User: How can a binder grip a site where greasy and aromatic side chains lie among charged ones? It has to cover the former without stranding the latter away from water. My target is a low molecular weight protein arginine phosphatase from a Clostridiaceae bacterium.

Target sequence: MTTNKKILFVCTGNTCRSPMAEALFNTMNTNDQWQAESAGLAAFDGEGPSDTAVAVMRDVYSADISGHRSRRFDCRMMDQVDWILTMSPAQRDQLRWLCPDSEDRIMTLGDLAEEPETVIVDPYGRDYETYRSTAGELAALIEKIIAKMT

Starting nanobody: QVQLQQSGGGLVQAGGSLRLSCAASGRDIENYRGGWFRQAPGKEREFVGGIRLDDGKITYADSVRGRFTISRDDAKATVYLQMNSLKPEDTAVYYCATGDPELLLSGGLFEMIWGQGTQVTVSS

Folding the sequences together gives this model.
Amino acid sequence: MTTNKKILFVCTGNTCRSPMAEALFNTMNTNDQWQAESAGLAAFDGEGPSDTAVAVMRDVYSADISGHRSRRFDCRMMDQVDWILTMSPAQRDQLRWLCPDSEDRIMTLGDLAEEPETVIVDPYGRDYETYRSTAGELAALIEKIIAKMT
Amino acid sequence: QVQLQQSGGGLVQAGGSLRLSCAASGRDIENYRGGWFRQAPGKEREFVGGIRLDDGKITYADSVRGRFTISRDDAKATVYLQMNSLKPEDTAVYYCATGDPELLLSGGLFEMIWGQGTQVTVSS
């Protein structure tokens, strides 16, 4: 039996890091059994992505995230996904604290990419080069994650 | 309407210990979960550790695991954070927190009720 498998990328606002990660995964991944979505721990529903994130993804990765709308994370989302990937160990541990029966499925991107000390720093309010560097870190981790999912 | 009152904190030398307390009062306090967060100047507030409502499992952030211990006194509706082997990097304002038990159990919004905060300063 084939089921769609889903990753949920989680950051704070769901307007910078996690929408970029979602788009990078969906662009780079060739295994059509896997898809990515995103949410934010403190997101307001319905916000568009940061203009700078839109620009970086368009310019560097030829990906259009301008249609993305933020959504607040809710533990019930875990019923719809196979893995939750957070940007930091603190976010991972907070989610493990809040969401029951979920510890095995909540990891950082680094945990899954076998680079466990990696933290994806929030680029919010920073310049284009900071967002580009952040997107590059995400892309490198996501490439390793995709390689493990064959 | 749960209210959280913190006590403890202060200045300590690296390698030292402190104990923080967070007492819940008001309605529905029997379901108080008790989580701890900290915020250093210029940084995001980050999770330190907490007690899960559903099974009572205690979760710690990696940065404090093995050094910090959380415990609960149910009769007093109080959660404690014992901090040992303190490092200068542990310097922060520490907050206890809980969510509305109904929303947390249903997986709802992260609307947290916060204690007033207490300063912990670890000098080298």
């Amino acid at each position: 039996m084939t089921t769609n498998k889903k990753i949920l990328f989680v950051c704070t606002g769901n307007t910078c890091r996690s929408p970029m990660a979602e788009a990078l995964f969906n662009t780079m991944n060739t295994n059509d059994q896997w898809q990515a979505e995103s949410a934010g721990l403190a997101a307001f529903d319905g916000e568009g992505p940061s203009d700078t994130a839109v620009a970086v993804m368009r310019d560097v990765y030829s990906a259009d995230i301008s249609g993305h709308r933020s959504r607040r994370f809710d533990c019930r989302m875990m019923d719809q996904v196979d893995w939750i990937l957070t940007m930091s160990p603190a976010q991972r541990d907070q989610l493990r604290w809040l969401c029951p029966d979920s510890e095995d499925r909540i990891m950082t991107l680094g945990d899954l990419a076998e680079e466990p000390e990696t933290v994806i720093v929030d680029p919010y309010g920073r310049d284009y080069e900071t967002y580009r560097s952040t997107a590059g870190e995400l892309a490198a981790l996501i490439e390793k994650i995709i390689a493990k999912m064959t | 309407q749960v209210q959280l009152q913190q006590s403890g904190g202060g200045l300590v030398q690296a390698g030292g210990s402190l104990r923080l307390s967070c007492a819940a009062s008001g309605r529905d306090i029997e379901n108080y979960r008790g989580g701890w967060f900290r915020q250093a100047p210029g940084k995001e507030r980050e999770f330190v550790g907490g007690i899960r409502l559903d099974d009572g499992k205690i979760t710690y952030a990696d940065s404090v695991r093995g050094r910090f211990t959380i415990s609960r006194d149910d009769a007093k509706a109080t959660v404690y954070l014992q901090m040992n082997s303190l490092k200068p990097e542990d310097t922060a304002v520490y907050y206890c927190a809980t969510g509305d038990p109904e929303l947390l159990l249903s997986g709802g919004l992260f609307e947290m009720i916060w204690g007033q905060g207490t300063q912990v300063t670890v000098s080298s």

Expert: The structures here are models, so every binding effect is a prediction too, not a measurement. Each round mutates the parent, the best nanobody so far, and is compared with it. Numbering runs sequentially along each chain, not by an antibody scheme.

User: Gly34, in the binder's CDR1, grazes target Trp97. Does Gly34Ile improve complementarity at the interface?

Expert: Yes, predicted binding improves greatly, and this becomes the parent. Ile34 still only grazes Trp97, but binder Arg33 now rests against that residue, Arg52 hydrogen-bonds to its backbone, and Leu105 meets target Cys75. Binder Arg52 and Asp54 lose contact with target Glu103 and Pro100, respectively. The benefit may be indirect, through reshaped loops.

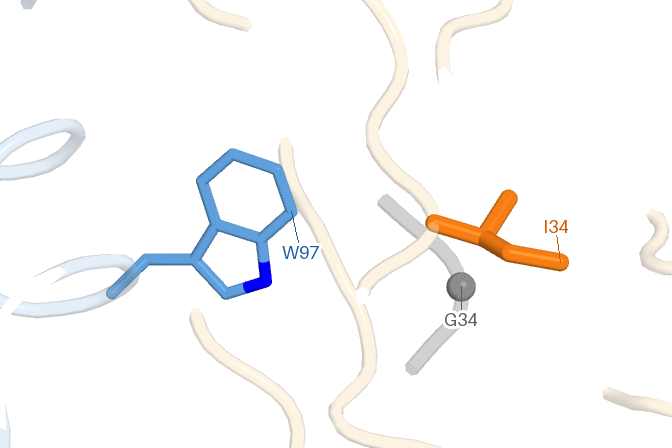
Gly34Ile beside target Trp97, with the old side chain gray, the new one orange and target residues blue. Dashes in these pictures mark polar contacts in a single prediction; the discussion ignores those that don't recur across predictions.

User: In CDR2, Gly50 brushes target Trp97 and Thr59 lies against it. Would you expect Gly50Phe with Thr59Phe to help engagement?

Expert: No, the pair is predicted to hinder it severely. No reliable binding arrangement emerges, perhaps because the added rings crowd Trp97.

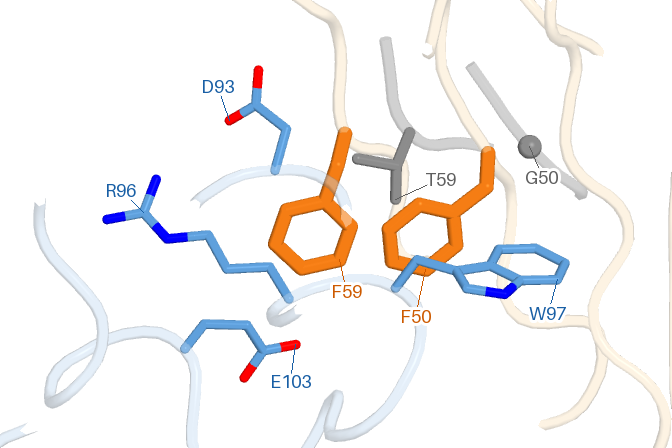
Gly50Phe and Thr59Phe with target Asp93, Arg96, Trp97 and Glu103.

User: Arg52, in CDR2, hydrogen-bonds to the backbone of target Arg96 and Trp97. Would Arg52Met be expected to bind less well than the parent?

Expert: No, comparable binding is predicted, so the parent stays. Met52 leans on target Pro100, while binder Arg33 bonds to the backbone of target Leu98 and binder Leu109 meets target Gln94. These gains may offset the lost bonds.

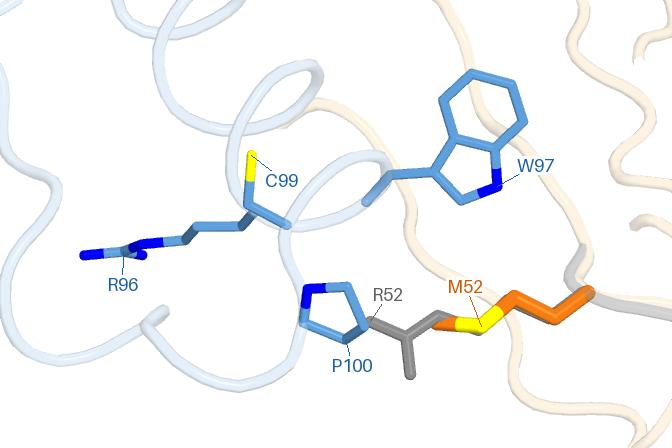
Arg52Met with target Arg96, Trp97 and Pro100.

User: Ile34 skims target Trp97, and Leu109 in CDR3 sits against target Leu41. Does Ile34Phe with Leu109Phe make the binder less effective?

Expert: No, it is modelled as about equally effective, and neither mutation is kept. Phe34 makes a backbone hydrogen bond to Trp97 and Phe109 contacts target Ala42, apparently an even exchange.

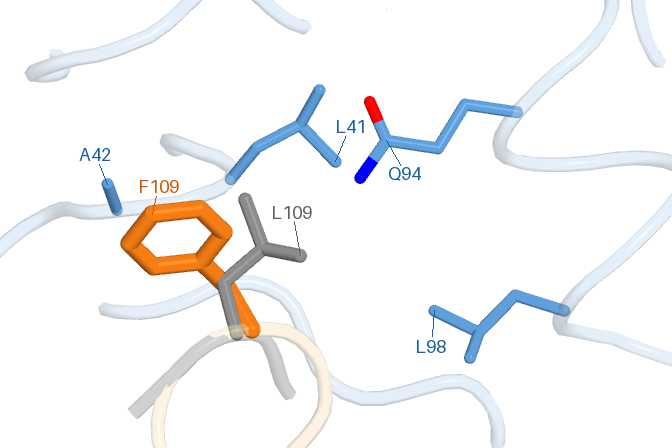
Leu109Phe with target Leu41, Ala42, Gln94 and Leu98.

User: Thr59 rests on target Trp97. Does Thr59Gln improve the fit?

Expert: No, predicted binding is essentially unchanged, and threonine stays. The longer glutamine reaches target Asp93 as well as Trp97, but that extra contact seems to add little.

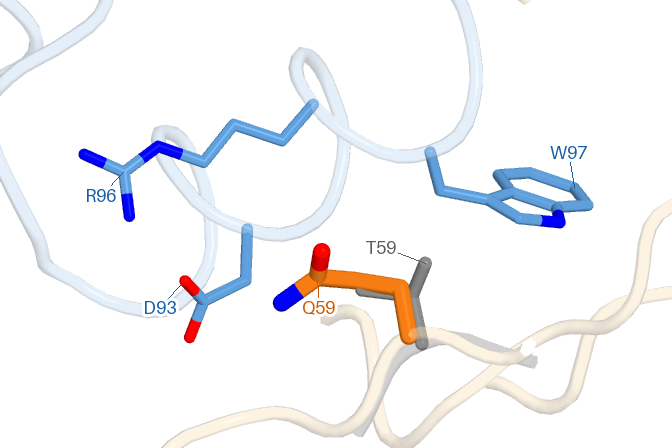
Thr59Gln with target Asp93, Arg96 and Trp97.

User: In CDR3, Ser106 lightly contacts target Asp74 and Arg76, and Met112 lies against target Trp97. Should Ser106Glu with Met112Phe help engagement?

Expert: Yes, it is expected to help, and both enter the parent. Glu106 keeps the same faint contacts, and Phe112 still meets Trp97. An aromatic ring may suit tryptophan better, or glutamate may favor nearby Arg76; this round cannot separate them.

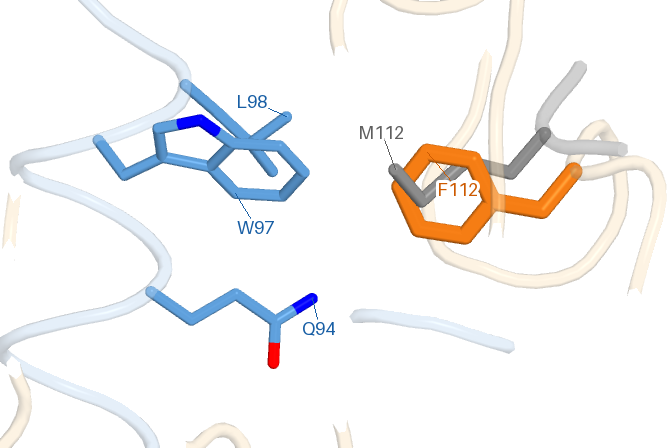
Met112Phe with target Gln94, Trp97 and Leu98.

User: Gly50 and its CDR2 neighbor Ile51 both just reach target Trp97. Would weaker binding be expected from Gly50Pro with Ile51His?

Expert: Yes, far weaker binding is predicted, with no dependable placement on the target. Proline could distort the strand or crowd Trp97, and histidine could disturb the binder's own packing.

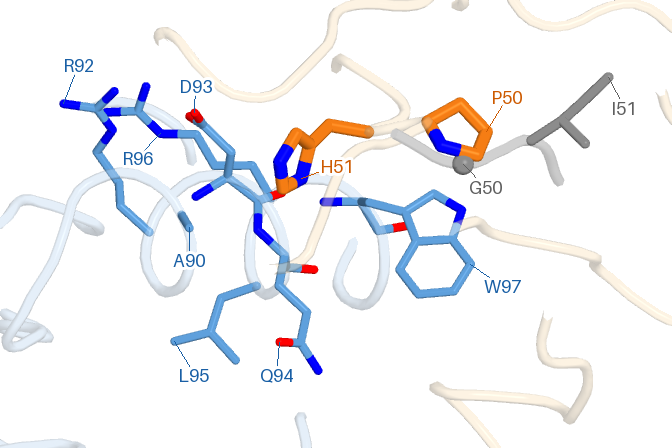
Gly50Pro and Ile51His laid onto the parent's pose, with target Asp93, Gln94 and Trp97.

User: Gly108 in CDR3 grazes target Arg72, and Phe112 sits against target Trp97. Does Gly108Ala with Phe112Met render the binder less effective?

Expert: Yes, it is predicted to be less effective. Ala108 has no lasting target contact, while Met112 still meets Trp97. This fits a preference for phenylalanine at 112, though losing glycine's flexibility could also matter.

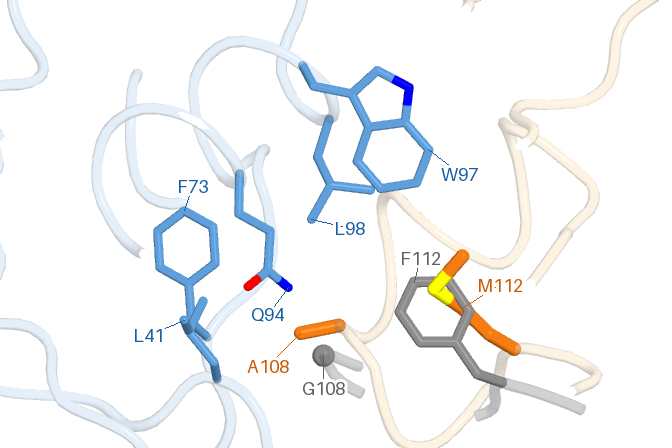
Gly108Ala and Phe112Met with target Leu41, Phe73 and Trp97.

User: Given the light contact of Gly50 and Ile51 with target Trp97, does Gly50Glu with Ile51Tyr improve complementarity?

Expert: No, computed binding worsens sharply, and the complex is too uncertain to assign contacts. Added bulk or a buried charge beside Trp97 might be responsible.

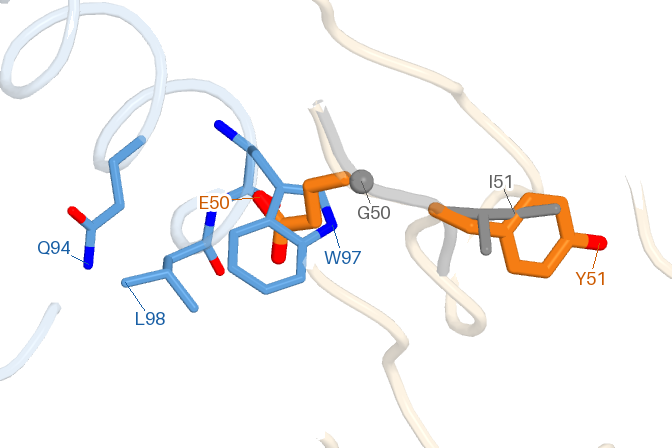
Gly50Glu and Ile51Tyr laid onto the parent's pose, with target Gln94, Trp97 and Leu98.

User: Gly35 in CDR1 brushes target Trp97, and Arg52 bonds to that residue's backbone. Would you expect Gly35Leu with Arg52Trp to help?

Expert: No, I would expect much poorer engagement. The binder finds no convincing position, possibly because one or both bulky replacements obstruct the space around Trp97.

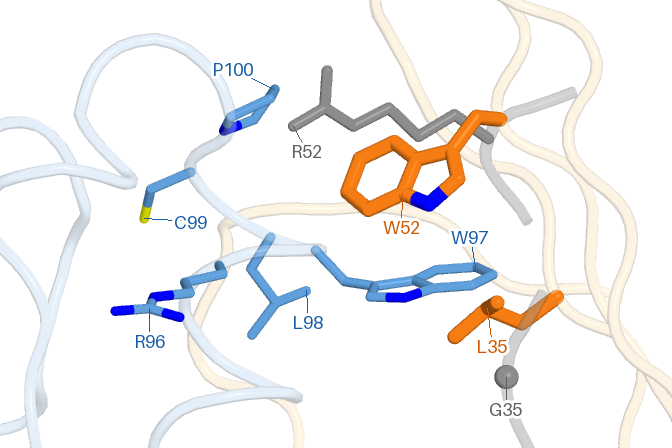
Gly35Leu and Arg52Trp with target Trp97, Leu98 and Pro100.

User: Arg52 has that same backbone bond, while Glu102 in CDR3 makes no consistent target contact. Would Arg52Gly with Glu102Arg be expected to bind less well?

Expert: Yes, weaker binding is predicted. Neither new residue holds a target contact, although binder Arg33 gains target Pro100 and binder Ile34 gains a backbone hydrogen bond to target Trp97. Emptying position 52 plausibly costs more than these repay, but the charge reversal may contribute.

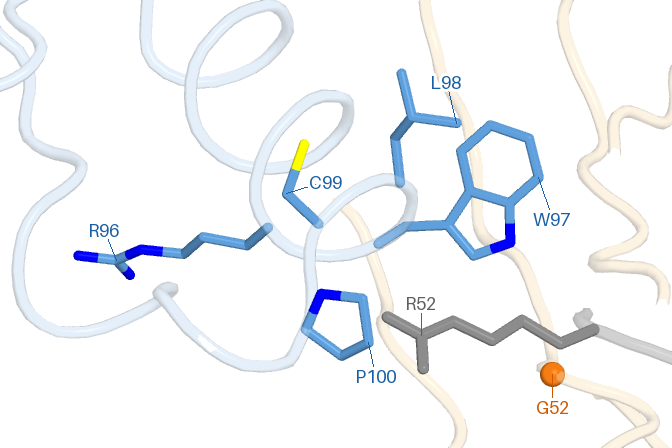
Arg52Gly with target Arg96, Trp97 and Pro100.

User: Ile34 skims target Trp97, and Leu109 now only brushes target Leu41, Ala42 and Gln94. Does Ile34Lys with Leu109Phe make the binder less effective?

Expert: Yes, less effective in the prediction. Lys34 still skims Trp97, and Phe109 rests on Ala42. Since Leu109Phe was tolerated alongside Ile34Phe, suspicion falls on placing a charge at 34, although that earlier parent was different.

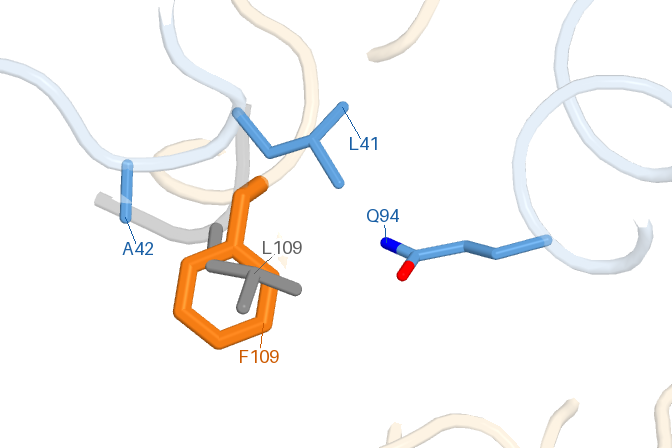
Leu109Phe with target Leu41, Ala42 and Gln94.

User: Gly50 grazes target Trp97, and Gly107 in CDR3 just reaches target Arg72 and Asp74. Does Gly50Trp with Gly107Val improve the fit?

Expert: No, predicted binding is far worse, with no trustworthy pose. Either glycine may provide clearance or a backbone shape that a larger residue cannot.

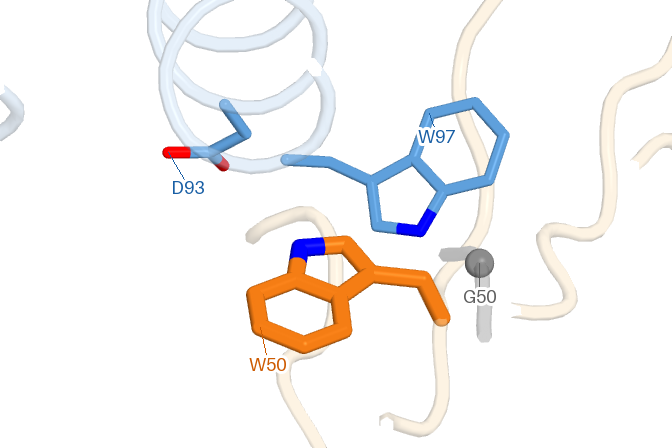
Gly50Trp with target Asp93 and Trp97.

User: Gly50 has slight contact with target Trp97, as Leu109 does with target Leu41, Ala42 and Gln94. Should Gly50Val with Leu109Trp aid engagement?

Expert: No, it is expected to hinder engagement greatly. The models again settle on no clear complex. Crowding at 50 is a recurring suspect, though tryptophan may also be too large for 109.

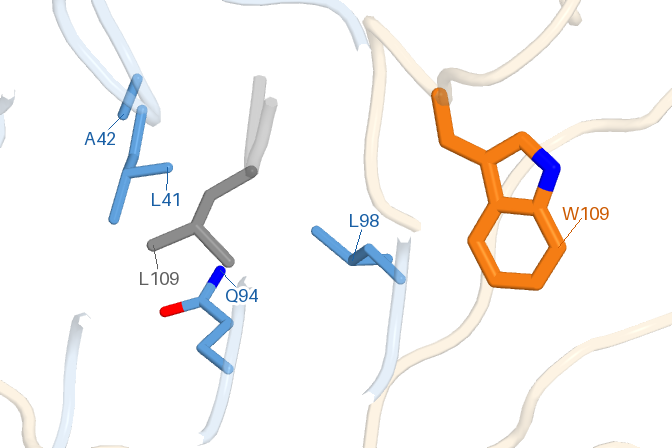
Leu109Trp laid onto the parent's pose, with target Leu41, Ala42 and Gln94.

User: Thr59 lies against target Asp93 and Trp97, and Leu105 in CDR3 against target Cys75. Is weaker binding expected from Thr59Asp with Leu105Asp?

Expert: Yes, much weaker binding is predicted. Asp59 retains Trp97 but sits near the negative charge of target Glu103, and Asp105 loses its hold on the target. Repulsion and lost packing may both contribute.

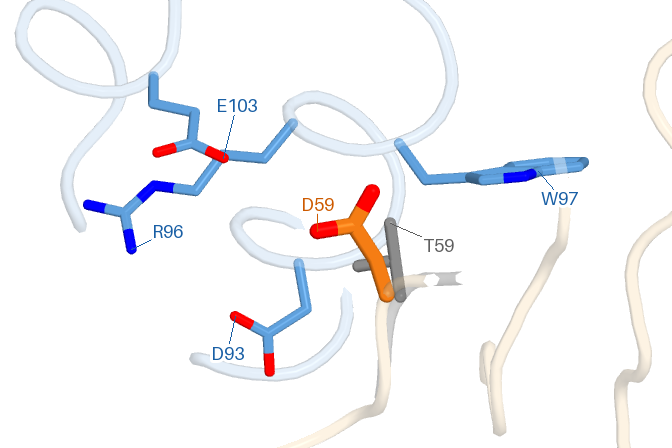
Thr59Asp with target Asp93, Trp97 and Glu103.

User: Arg52 bonds to the backbone of target Trp97, and Leu105 meets target Cys75. Does Arg52His with Leu105Arg render the binder less effective?

Expert: No, it is predicted to be more effective, and becomes the parent. His52 keeps the hydrogen bond and nestles against target Trp97 and Pro100. Arg105 keeps the Cys75 contact and adds a hydrogen bond between their backbones, while binder Phe37 loses its packing against Trp97. Either mutation could supply the gain, since each combines packing with hydrogen bonding.

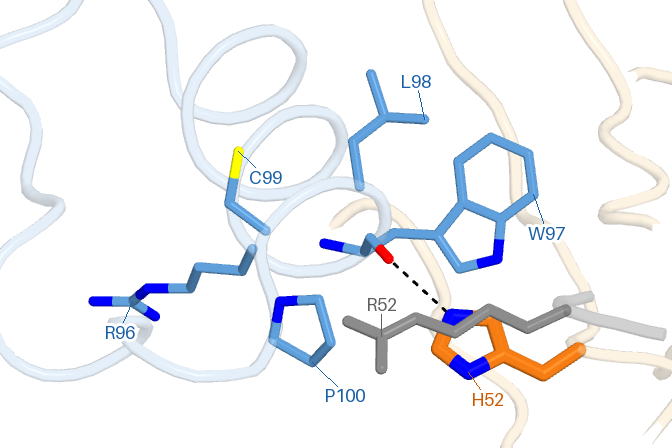
Arg52His with target Arg96, Trp97 and Pro100.

User: In this parent, Leu109 rests on target Leu41 and Ala42. Does Leu109Ile improve complementarity?

Expert: No, computed binding is about the same, so leucine stays. Ile109 only brushes target Arg72 and Asp74, and binder Arg105 loses its packing against target Cys75. In possible compensation, binder Arg33 bonds to the backbone of target Leu98, and binder Phe37 regains target Trp97.

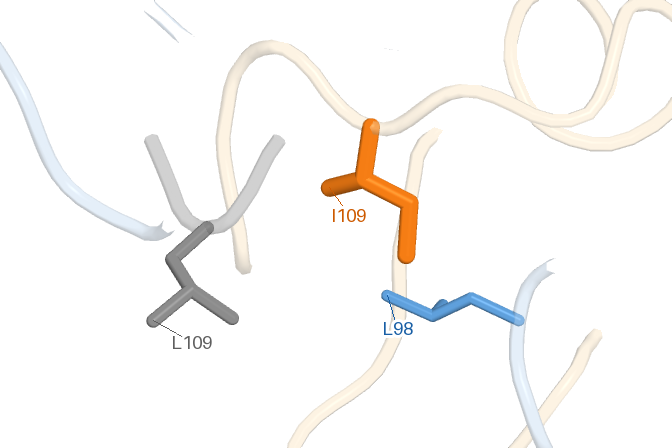
Leu109Ile near target Leu98, with the parent laid onto the new pose.

User: Gly50 skims target Trp97, and Leu104 in CDR3 sits against target Leu98. Would you expect Gly50Ser with Leu104Tyr to help?

Expert: No, predicted engagement is far poorer, and no credible arrangement appears. Even serine may be too large at 50, or tyrosine may spoil the fit between the leucines.

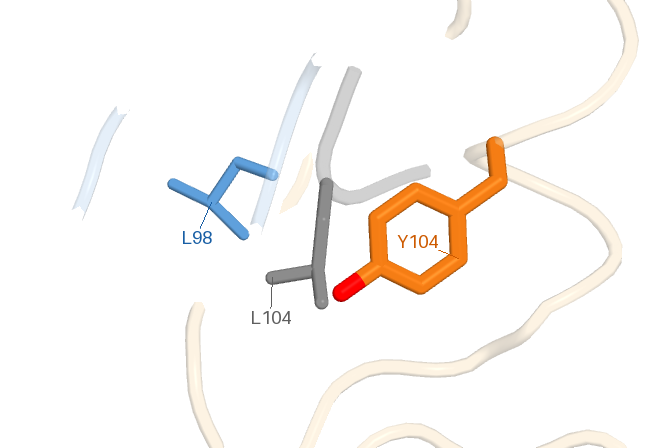
Leu104Tyr laid onto the parent's pose, with target Leu98.

User: Which design comes out best, and what does this target want?

Expert: The best carries Gly34Ile, Arg52His, Leu105Arg, Ser106Glu and Met112Phe. It is predicted to bind far better than the start, with a confidently modelled interface.

Its sequence: QVQLQQSGGGLVQAGGSLRLSCAASGRDIENYRIGWFRQAPGKEREFVGGIHLDDGKITYADSVRGRFTISRDDAKATVYLQMNSLKPEDTAVYYCATGDPELLREGGLFEFIWGQGTQVTVSS

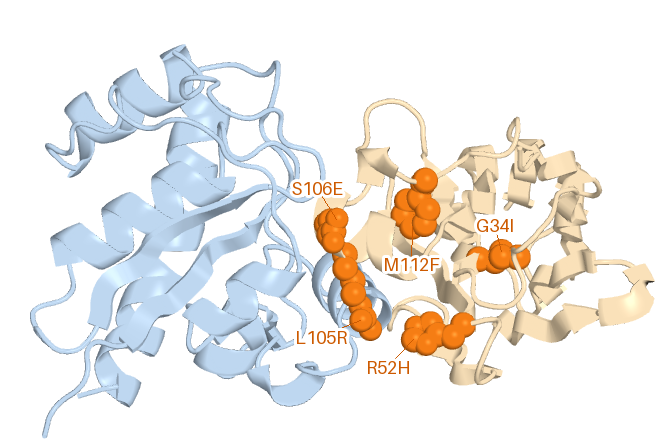
The whole final complex, with the target pale blue, the binder pale orange and side chains that differ from the start as orange spheres.

Expert: The predictions favor surrounding target Trp97, here with binder Arg33, Phe47, His52, Thr59 and Phe112. Nonpolar CDR3 residues extend the patch: Leu104 meets target Leu98, Leu109 target Leu41 and Ala42, and Phe110 target Ala42, Ala43, Phe44 and Arg72. Binder Phe37, Arg105 and Glu106 contact target Gln94, Cys75 and Arg76, respectively. Salt bridges join binder Glu44, Lys57 and Asp62 to target Arg17, Glu103 and Arg92, in that order.

On the binder, the models favor a hydrophobic residue at 34, where isoleucine gives the only gain traced to a single mutation. Paired mutations suggest an aromatic ring at 112, a side chain at 52 that reaches target Trp97 or Pro100, and one at 105 that preserves contact with target Cys75. Glutamine at 59 and isoleucine at 109 are tolerated without benefit.

The predictions argue for keeping Gly50, since every variant replacing it fares far worse, though always with a second mutation. With the same caution, they disfavor leucine at 35 with tryptophan at 52, lysine at 34, glycine at 52, and aspartates at 59 and 105. A glycine beside the target's tryptophan may be room to fill, as at 34, or clearance to preserve, as it seems to be at 50.